# Substitutions at an antibody interface with an archaeal phosphoribosyl-ATP pyrophosphatase

The site on this archaeal phosphoribosyl-ATP pyrophosphatase posed a mixed chemical problem. Nonpolar helix surfaces and a short loop lay alongside a helix rich in acidic residues but interrupted by lysine, so an antibody Fv had to accommodate both hydrophobic groups and closely spaced opposite charges. All structures were modeled, and every binding effect below is a prediction drawn from them.

Target sequence: MDLNILEELEEVIKDRKINPKEGSYVSGLINNENDILEKIGEECTELLISAKDNKNLDHEAADLIFHIMVLYANKDREFNKVLQELRERRD

Starting Fv: VH: QVHLVQSGAEVKEPGSSVTVSCKASGGTLSSYAYSWVRQAPGQGLEWMGGILLKKGTITSAQRFQGRVTFTADESTTTVYMDLSSLRSDDTAVYYCARGFDFPGPALQRSVNVAFFSWGQGTLVTVSS VL: EIVMTQSPATLSLSSGERATLSCRASRSVRHKLAWYQQKPGQAPRLLIYDARIRNTGFSARFAGSGSGTEFTLTISSLQSEDSAIYYCQQYDPDSPITFGQGTKVEIK

Residues are numbered sequentially along each chain. Each design was built from, and compared with, the current lead, initially the starting Fv.

## CDR-H3 and the light-chain framework

The first design combined heavy-chain Gly104→Arg with light-chain Tyr49→Lys. The glycine had grazed target Leu9, and the tyrosine had rested against target Tyr25. The predicted loss was large, and no reliable complex was modeled. Both substitutions brought charge toward uncharged side chains, so either could have been responsible.

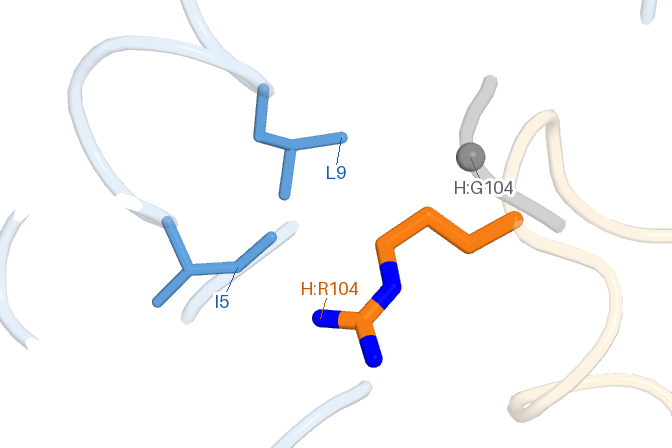
Heavy-chain Gly104→Arg near target Ile5 and Leu9, with the old side chain gray, the new one orange and target residues blue. Throughout, dashed lines are the polar contacts of just the one model drawn; a bond that most other predictions lack is treated as absent in the text.

Heavy-chain Ala106→Ser added a hydroxyl to a residue with no persistent target contact. This design scored below the current lead. The serine hydrogen-bonded to target His59, with backbone hydrogen bonds involving His59 and Asp63, so the contacts did not explain the loss.

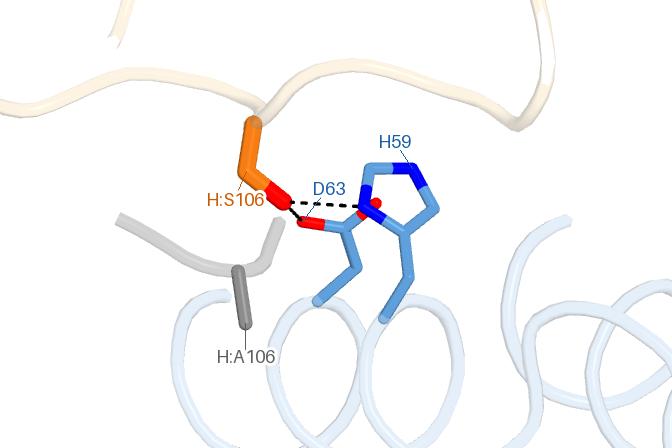
Heavy-chain Ala106→Ser near target His59 and Asp63, with the old binder overlaid on the new pose.

Heavy-chain Asp101→Tyr replaced a residue that formed a salt bridge with target Lys21 and backbone-to-backbone hydrogen bonds with Gly23 and Tyr25. The variant was expected to be a much weaker binder. Its placement was uncertain; a bulky, neutral ring may have suited this loop less well than a short carboxylate.

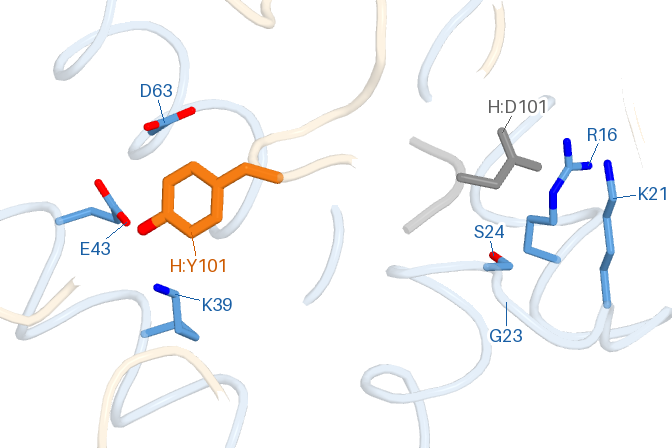
Heavy-chain Asp101→Tyr overlaid on the earlier pose, with target residues including Arg16, Lys21, Gly23 and Ser24.

Light-chain Tyr49→Asn removed the framework ring that lay against target Tyr25. A large predicted loss followed, with no dependable binding mode. Since this substitution stood alone, it suggested that a small amide could not replace the aromatic packing.

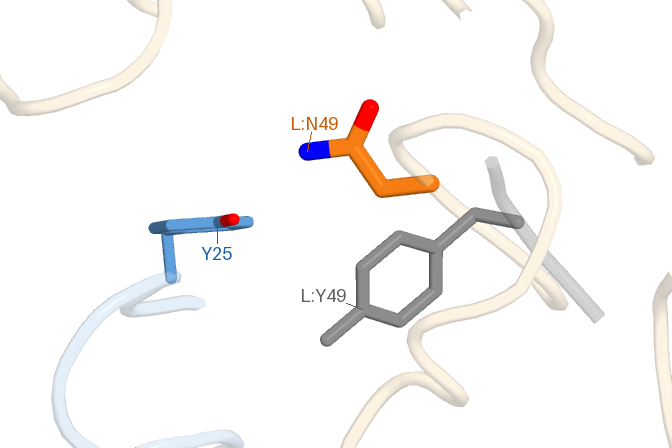
Light-chain Tyr49→Asn beside target Tyr25.

## CDR-L2 and the CDR-H3 tip

Heavy-chain Gly104→Ala, at the light touch on target Leu9, was paired with light-chain Arg52→His, at a salt bridge to target Glu42. The design scored level with the current lead and was not retained. The alanine packed against target Tyr25, while the histidine hydrogen-bonded to Glu38 and Glu42 and leaned on Glu38. These contacts may have compensated for the salt bridge.

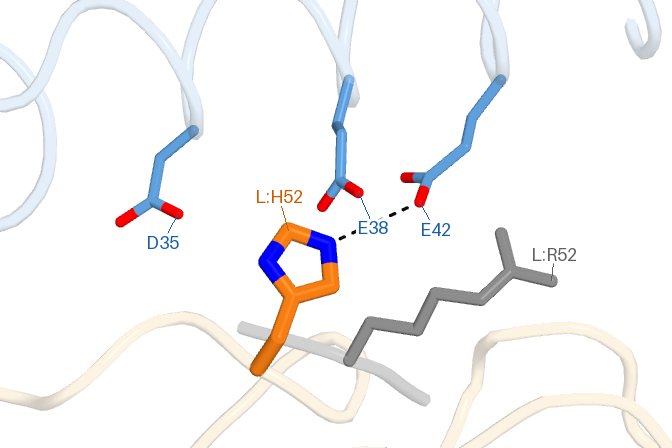
Light-chain Arg52→His with target Asp35, Glu38 and Glu42.

Light-chain Ile53→Thr altered a side chain that had packed against target Asp35 and Lys39. It yielded a poorer predicted binder whose position could not be assigned with confidence. Charged residues also offer nonpolar carbon surface, which the smaller, more polar threonine probably covered less well.

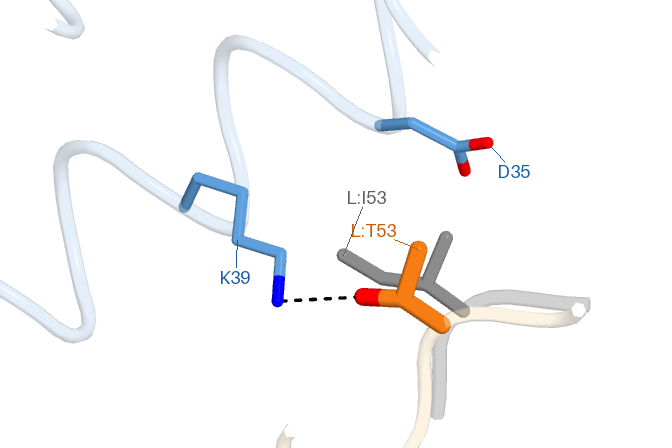
Light-chain Ile53→Thr with target Asp35 and Lys39.

Heavy-chain Pro103→Leu was tested with light-chain His31→Tyr. The proline had contacted target Val12, Val26 and Phe66, and the histidine target Glu42. Predicted binding was essentially unchanged, and the current lead stayed. Leucine kept only the Val12 contact and tyrosine still lay against Glu42, so the larger side chains apparently added little.

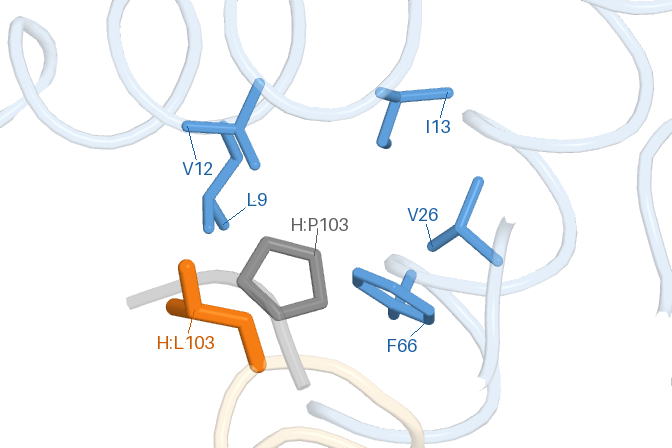
Heavy-chain Pro103→Leu among target Leu9, Val12, Ile13, Val26 and Phe66.

## The flanks and base of CDR-H3

Heavy-chain Leu107→Phe and Phe116→Ile changed residues that packed against target Phe66 and against target Glu22 and Gly23, respectively. The pair scored about the same as the current lead and was set aside. The new phenylalanine made no lasting contact and the isoleucine touched only Gly23, but heavy-chain Pro103 reached target Leu9, possibly offsetting those losses.

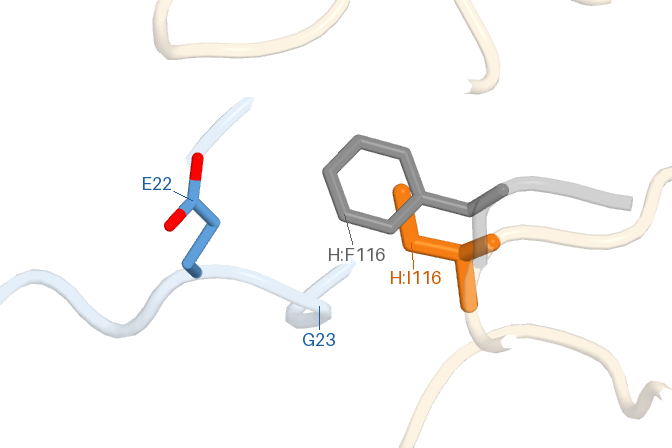
Heavy-chain Phe116→Ile beside target Glu22 and Gly23.

Heavy-chain Asp101→Thr revisited the residue that paired with target Lys21 and the backbone of Gly23 and Tyr25. It scored far below the current lead, and modeling found no trustworthy pose. With both a small and a large neutral replacement disfavored, aspartate's charge or its influence on loop shape seemed more relevant than size alone.

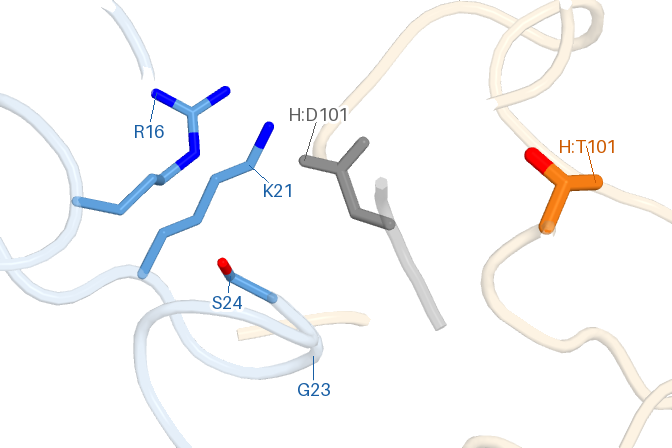
Heavy-chain Asp101→Thr overlaid on the earlier pose, with target Arg16, Lys21, Gly23 and Ser24.

Heavy-chain Phe100→Pro exchanged a ring that packed on target Tyr25 for a residue that restricts the backbone. This produced a predicted gain and became the current lead. Proline only brushed target Gly23 and Tyr25, but heavy-chain Phe102 gained packing with target Leu9 and Val12, and heavy-chain Pro103 with Leu9. Meanwhile, heavy-chain Asp101 lost its salt bridge to target Lys21, and heavy-chain Arg109 and Phe116 lost packing with target His59 and Glu22, respectively. The proline probably reseated the loop against the nonpolar helix face, where the Lys21 salt bridge was evidently dispensable.

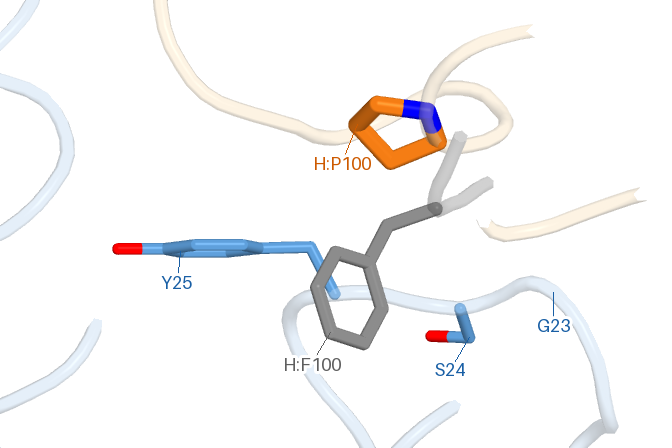
Heavy-chain Phe100→Pro with target Gly23, Ser24 and Tyr25.

## The CDR-H3 tip and the light-chain polar contacts

Heavy-chain Ala106→Ser was next combined with light-chain Asp50→Glu. The alanine now packed against target His59 and made a backbone hydrogen bond to Asp63, while the aspartate formed a salt bridge with target Lys39. The design was expected to be a stronger binder, and both substitutions were carried forward. Serine kept the alanine's contacts and added a hydrogen bond to Asp63. Glutamate kept the salt bridge and packed against target Tyr25 and Lys39, despite lying near the like-charged Glu42. The gain could have come from glutamate's longer reach, from a better setting for serine in the shifted loop, or from both.

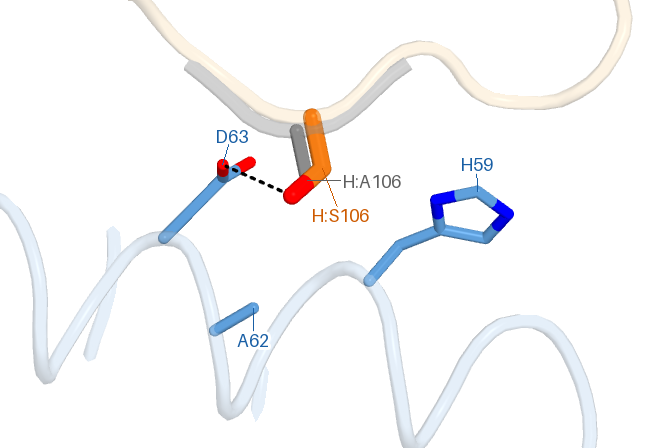
Heavy-chain Ala106→Ser with target His59, Ala62 and Asp63.

Heavy-chain Gly104→Leu added bulk where the glycine now skimmed target Tyr25 and Phe66. The result was a predicted loss. Leucine packed against target Ile5 and Leu9, and nearby contacts rearranged. Heavy-chain Asp101 gained a salt bridge to target Arg16 and a backbone hydrogen bond with Tyr25, and heavy-chain Phe102 met Tyr25. However, heavy-chain Gln1, Asp101 and Pro105 lost packing with target Glu22, Gly23 and Tyr25, respectively. Leucine may have displaced the loop in a way that the smaller alanine had not.

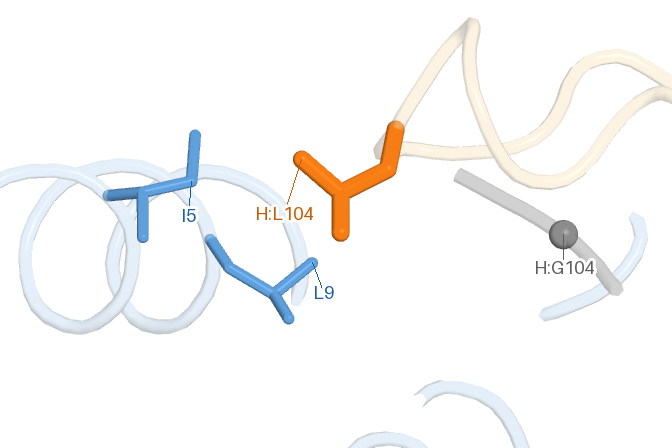
Heavy-chain Gly104→Leu near target Ile5 and Leu9, with the old binder overlaid on the new pose.

Heavy-chain Thr28→Ser, at a CDR-H1 position with no stable target contact, accompanied light-chain His31→Ser, where the histidine packed against and hydrogen-bonded to target Glu42. This design scored above the current lead and replaced it. Heavy-chain Ser28 remained out of contact, while light-chain Ser31 kept the hydrogen bond without the packing. A compact donor seemed sufficient beside Glu42, although the contacts neither explained the gain nor assigned it to one substitution.

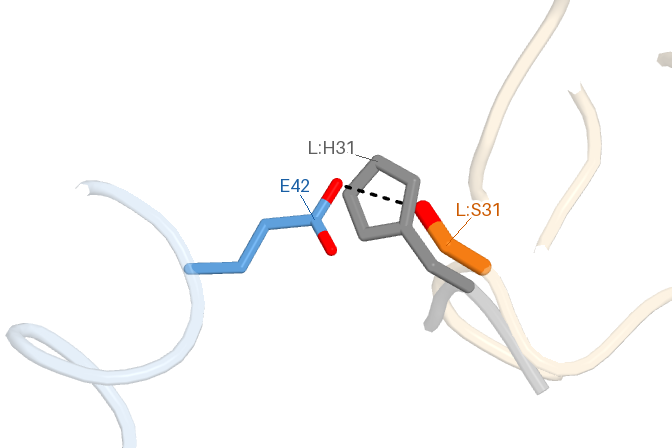
Light-chain His31→Ser beside target Glu42.

## CDR-L2 and the surroundings of target Tyr25

Light-chain Arg52→Asn removed a charge that by now formed salt bridges with target Glu38 and Glu42. The variant was a poorer predicted binder. Asparagine retained only a hydrogen bond to Glu38. Arginine, and histidine in the earlier paired design, had engaged both glutamates, suggesting that spanning them mattered.

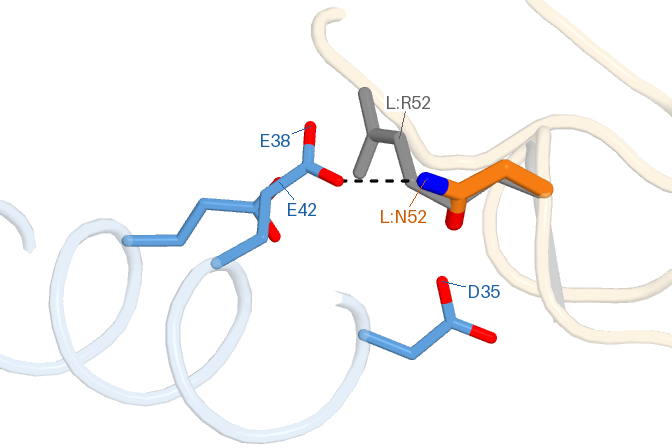
Light-chain Arg52→Asn with target Asp35, Glu38 and Glu42.

Heavy-chain Pro100→Arg was joined with light-chain Tyr49→Lys. The proline lay at the edge of target Gly23 and Tyr25; the tyrosine packed against target Tyr25 and hydrogen-bonded to the backbone of Tyr25 and Gly28. The design scored far below the current lead and gave no credible complex. Losing the tyrosine had been costly before, though releasing the proline's constraint may also have contributed.

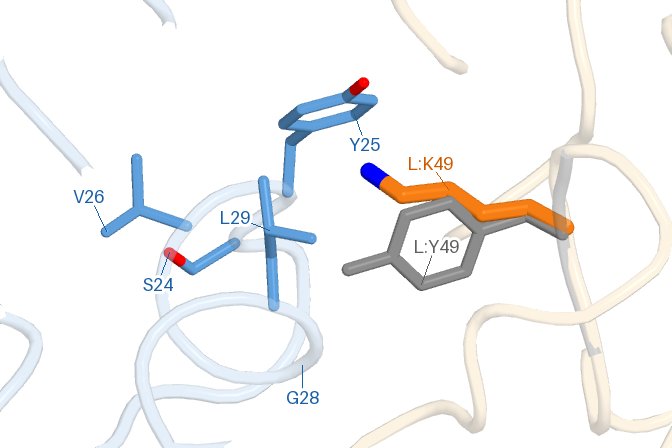
Light-chain Tyr49→Lys overlaid on the earlier pose, with target Ser24, Tyr25, Val26, Gly28 and Leu29.

Light-chain Glu50→Phe replaced the residue that packed against target Tyr25 and Lys39 and formed a salt bridge with Lys39, close to Glu42. A much weaker binder was predicted, with its orientation unresolved. Any relief of repulsion from Glu42 was probably outweighed by the lost ion pair or the ring's bulk.

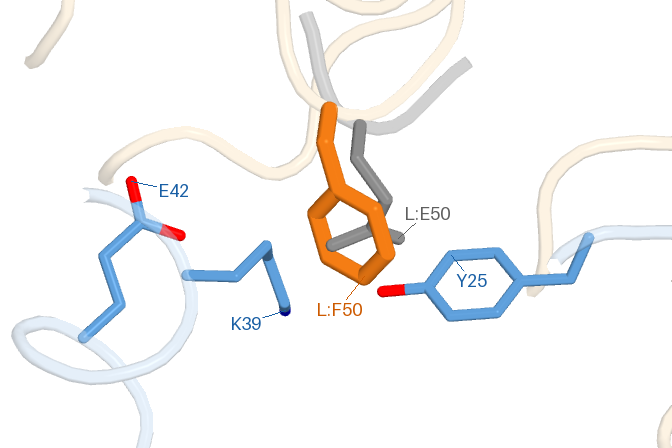
Light-chain Glu50→Phe with target Tyr25, Lys39 and Glu42.

Heavy-chain Phe116→Leu and light-chain Ile53→Leu kept both positions nonpolar. The phenylalanine had covered target Gly23, Ser24 and Tyr25, and the isoleucine target Gly28, Leu29, Asp35 and Lys39. The predicted loss was large, and no convincing pose emerged. Side-chain shape may have mattered at either position, but their effects could not be separated.

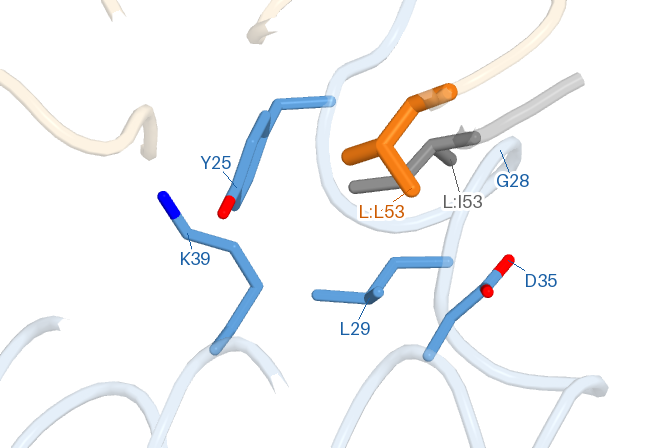
Light-chain Ile53→Leu with target Tyr25, Gly28, Leu29, Asp35 and Lys39.

## The complete interface

The best design carried heavy-chain Thr28→Ser, Phe100→Pro and Ala106→Ser, with light-chain His31→Ser and Asp50→Glu. It was a far better predicted binder than the starting Fv, and its interface was modeled with confidence.

Final Fv: VH: QVHLVQSGAEVKEPGSSVTVSCKASGGSLSSYAYSWVRQAPGQGLEWMGGILLKKGTITSAQRFQGRVTFTADESTTTVYMDLSSLRSDDTAVYYCARGPDFPGPSLQRSVNVAFFSWGQGTLVTVSS VL: EIVMTQSPATLSLSSGERATLSCRASRSVRSKLAWYQQKPGQAPRLLIYEARIRNTGFSARFAGSGSGTEFTLTISSLQSEDSAIYYCQQYDPDSPITFGQGTKVEIK

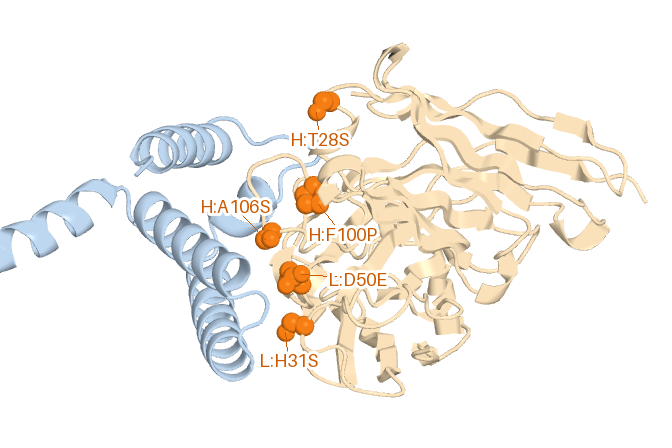
The final complex, with the target pale blue, the binder pale orange and side chains that differ from the start shown as orange spheres.

Around the target segment from Gly23 to Leu29, the predictions favored an aromatic side chain at light-chain 49, aspartate at heavy-chain 101 and isoleucine at light-chain 53. Heavy-chain Phe116 also packed here, although an earlier paired design had tolerated isoleucine in its place. In CDR-H3, they favored proline at heavy-chain 100 and a small residue at 104, with Pro103 lying against target Leu9, Val12 and Phe66. Heavy-chain Ser106 met target His59 and Asp63, but was favored only alongside other substitutions.

Along the charged helix, the models preferred an acid at light-chain 50 for target Lys39 and a donor at light-chain 52 able to span Glu38 and Glu42. A small donor at light-chain 31 sufficed for Glu42, and light-chain Arg30 paired with target Glu46. The predictions argued against replacing light-chain Tyr49 with a nonaromatic polar residue, neutralizing heavy-chain Asp101 or light-chain Glu50, putting smaller polar residues at light-chain 52 or 53, or adding bulk at heavy-chain 104. New contacts alone did not assure a predicted gain.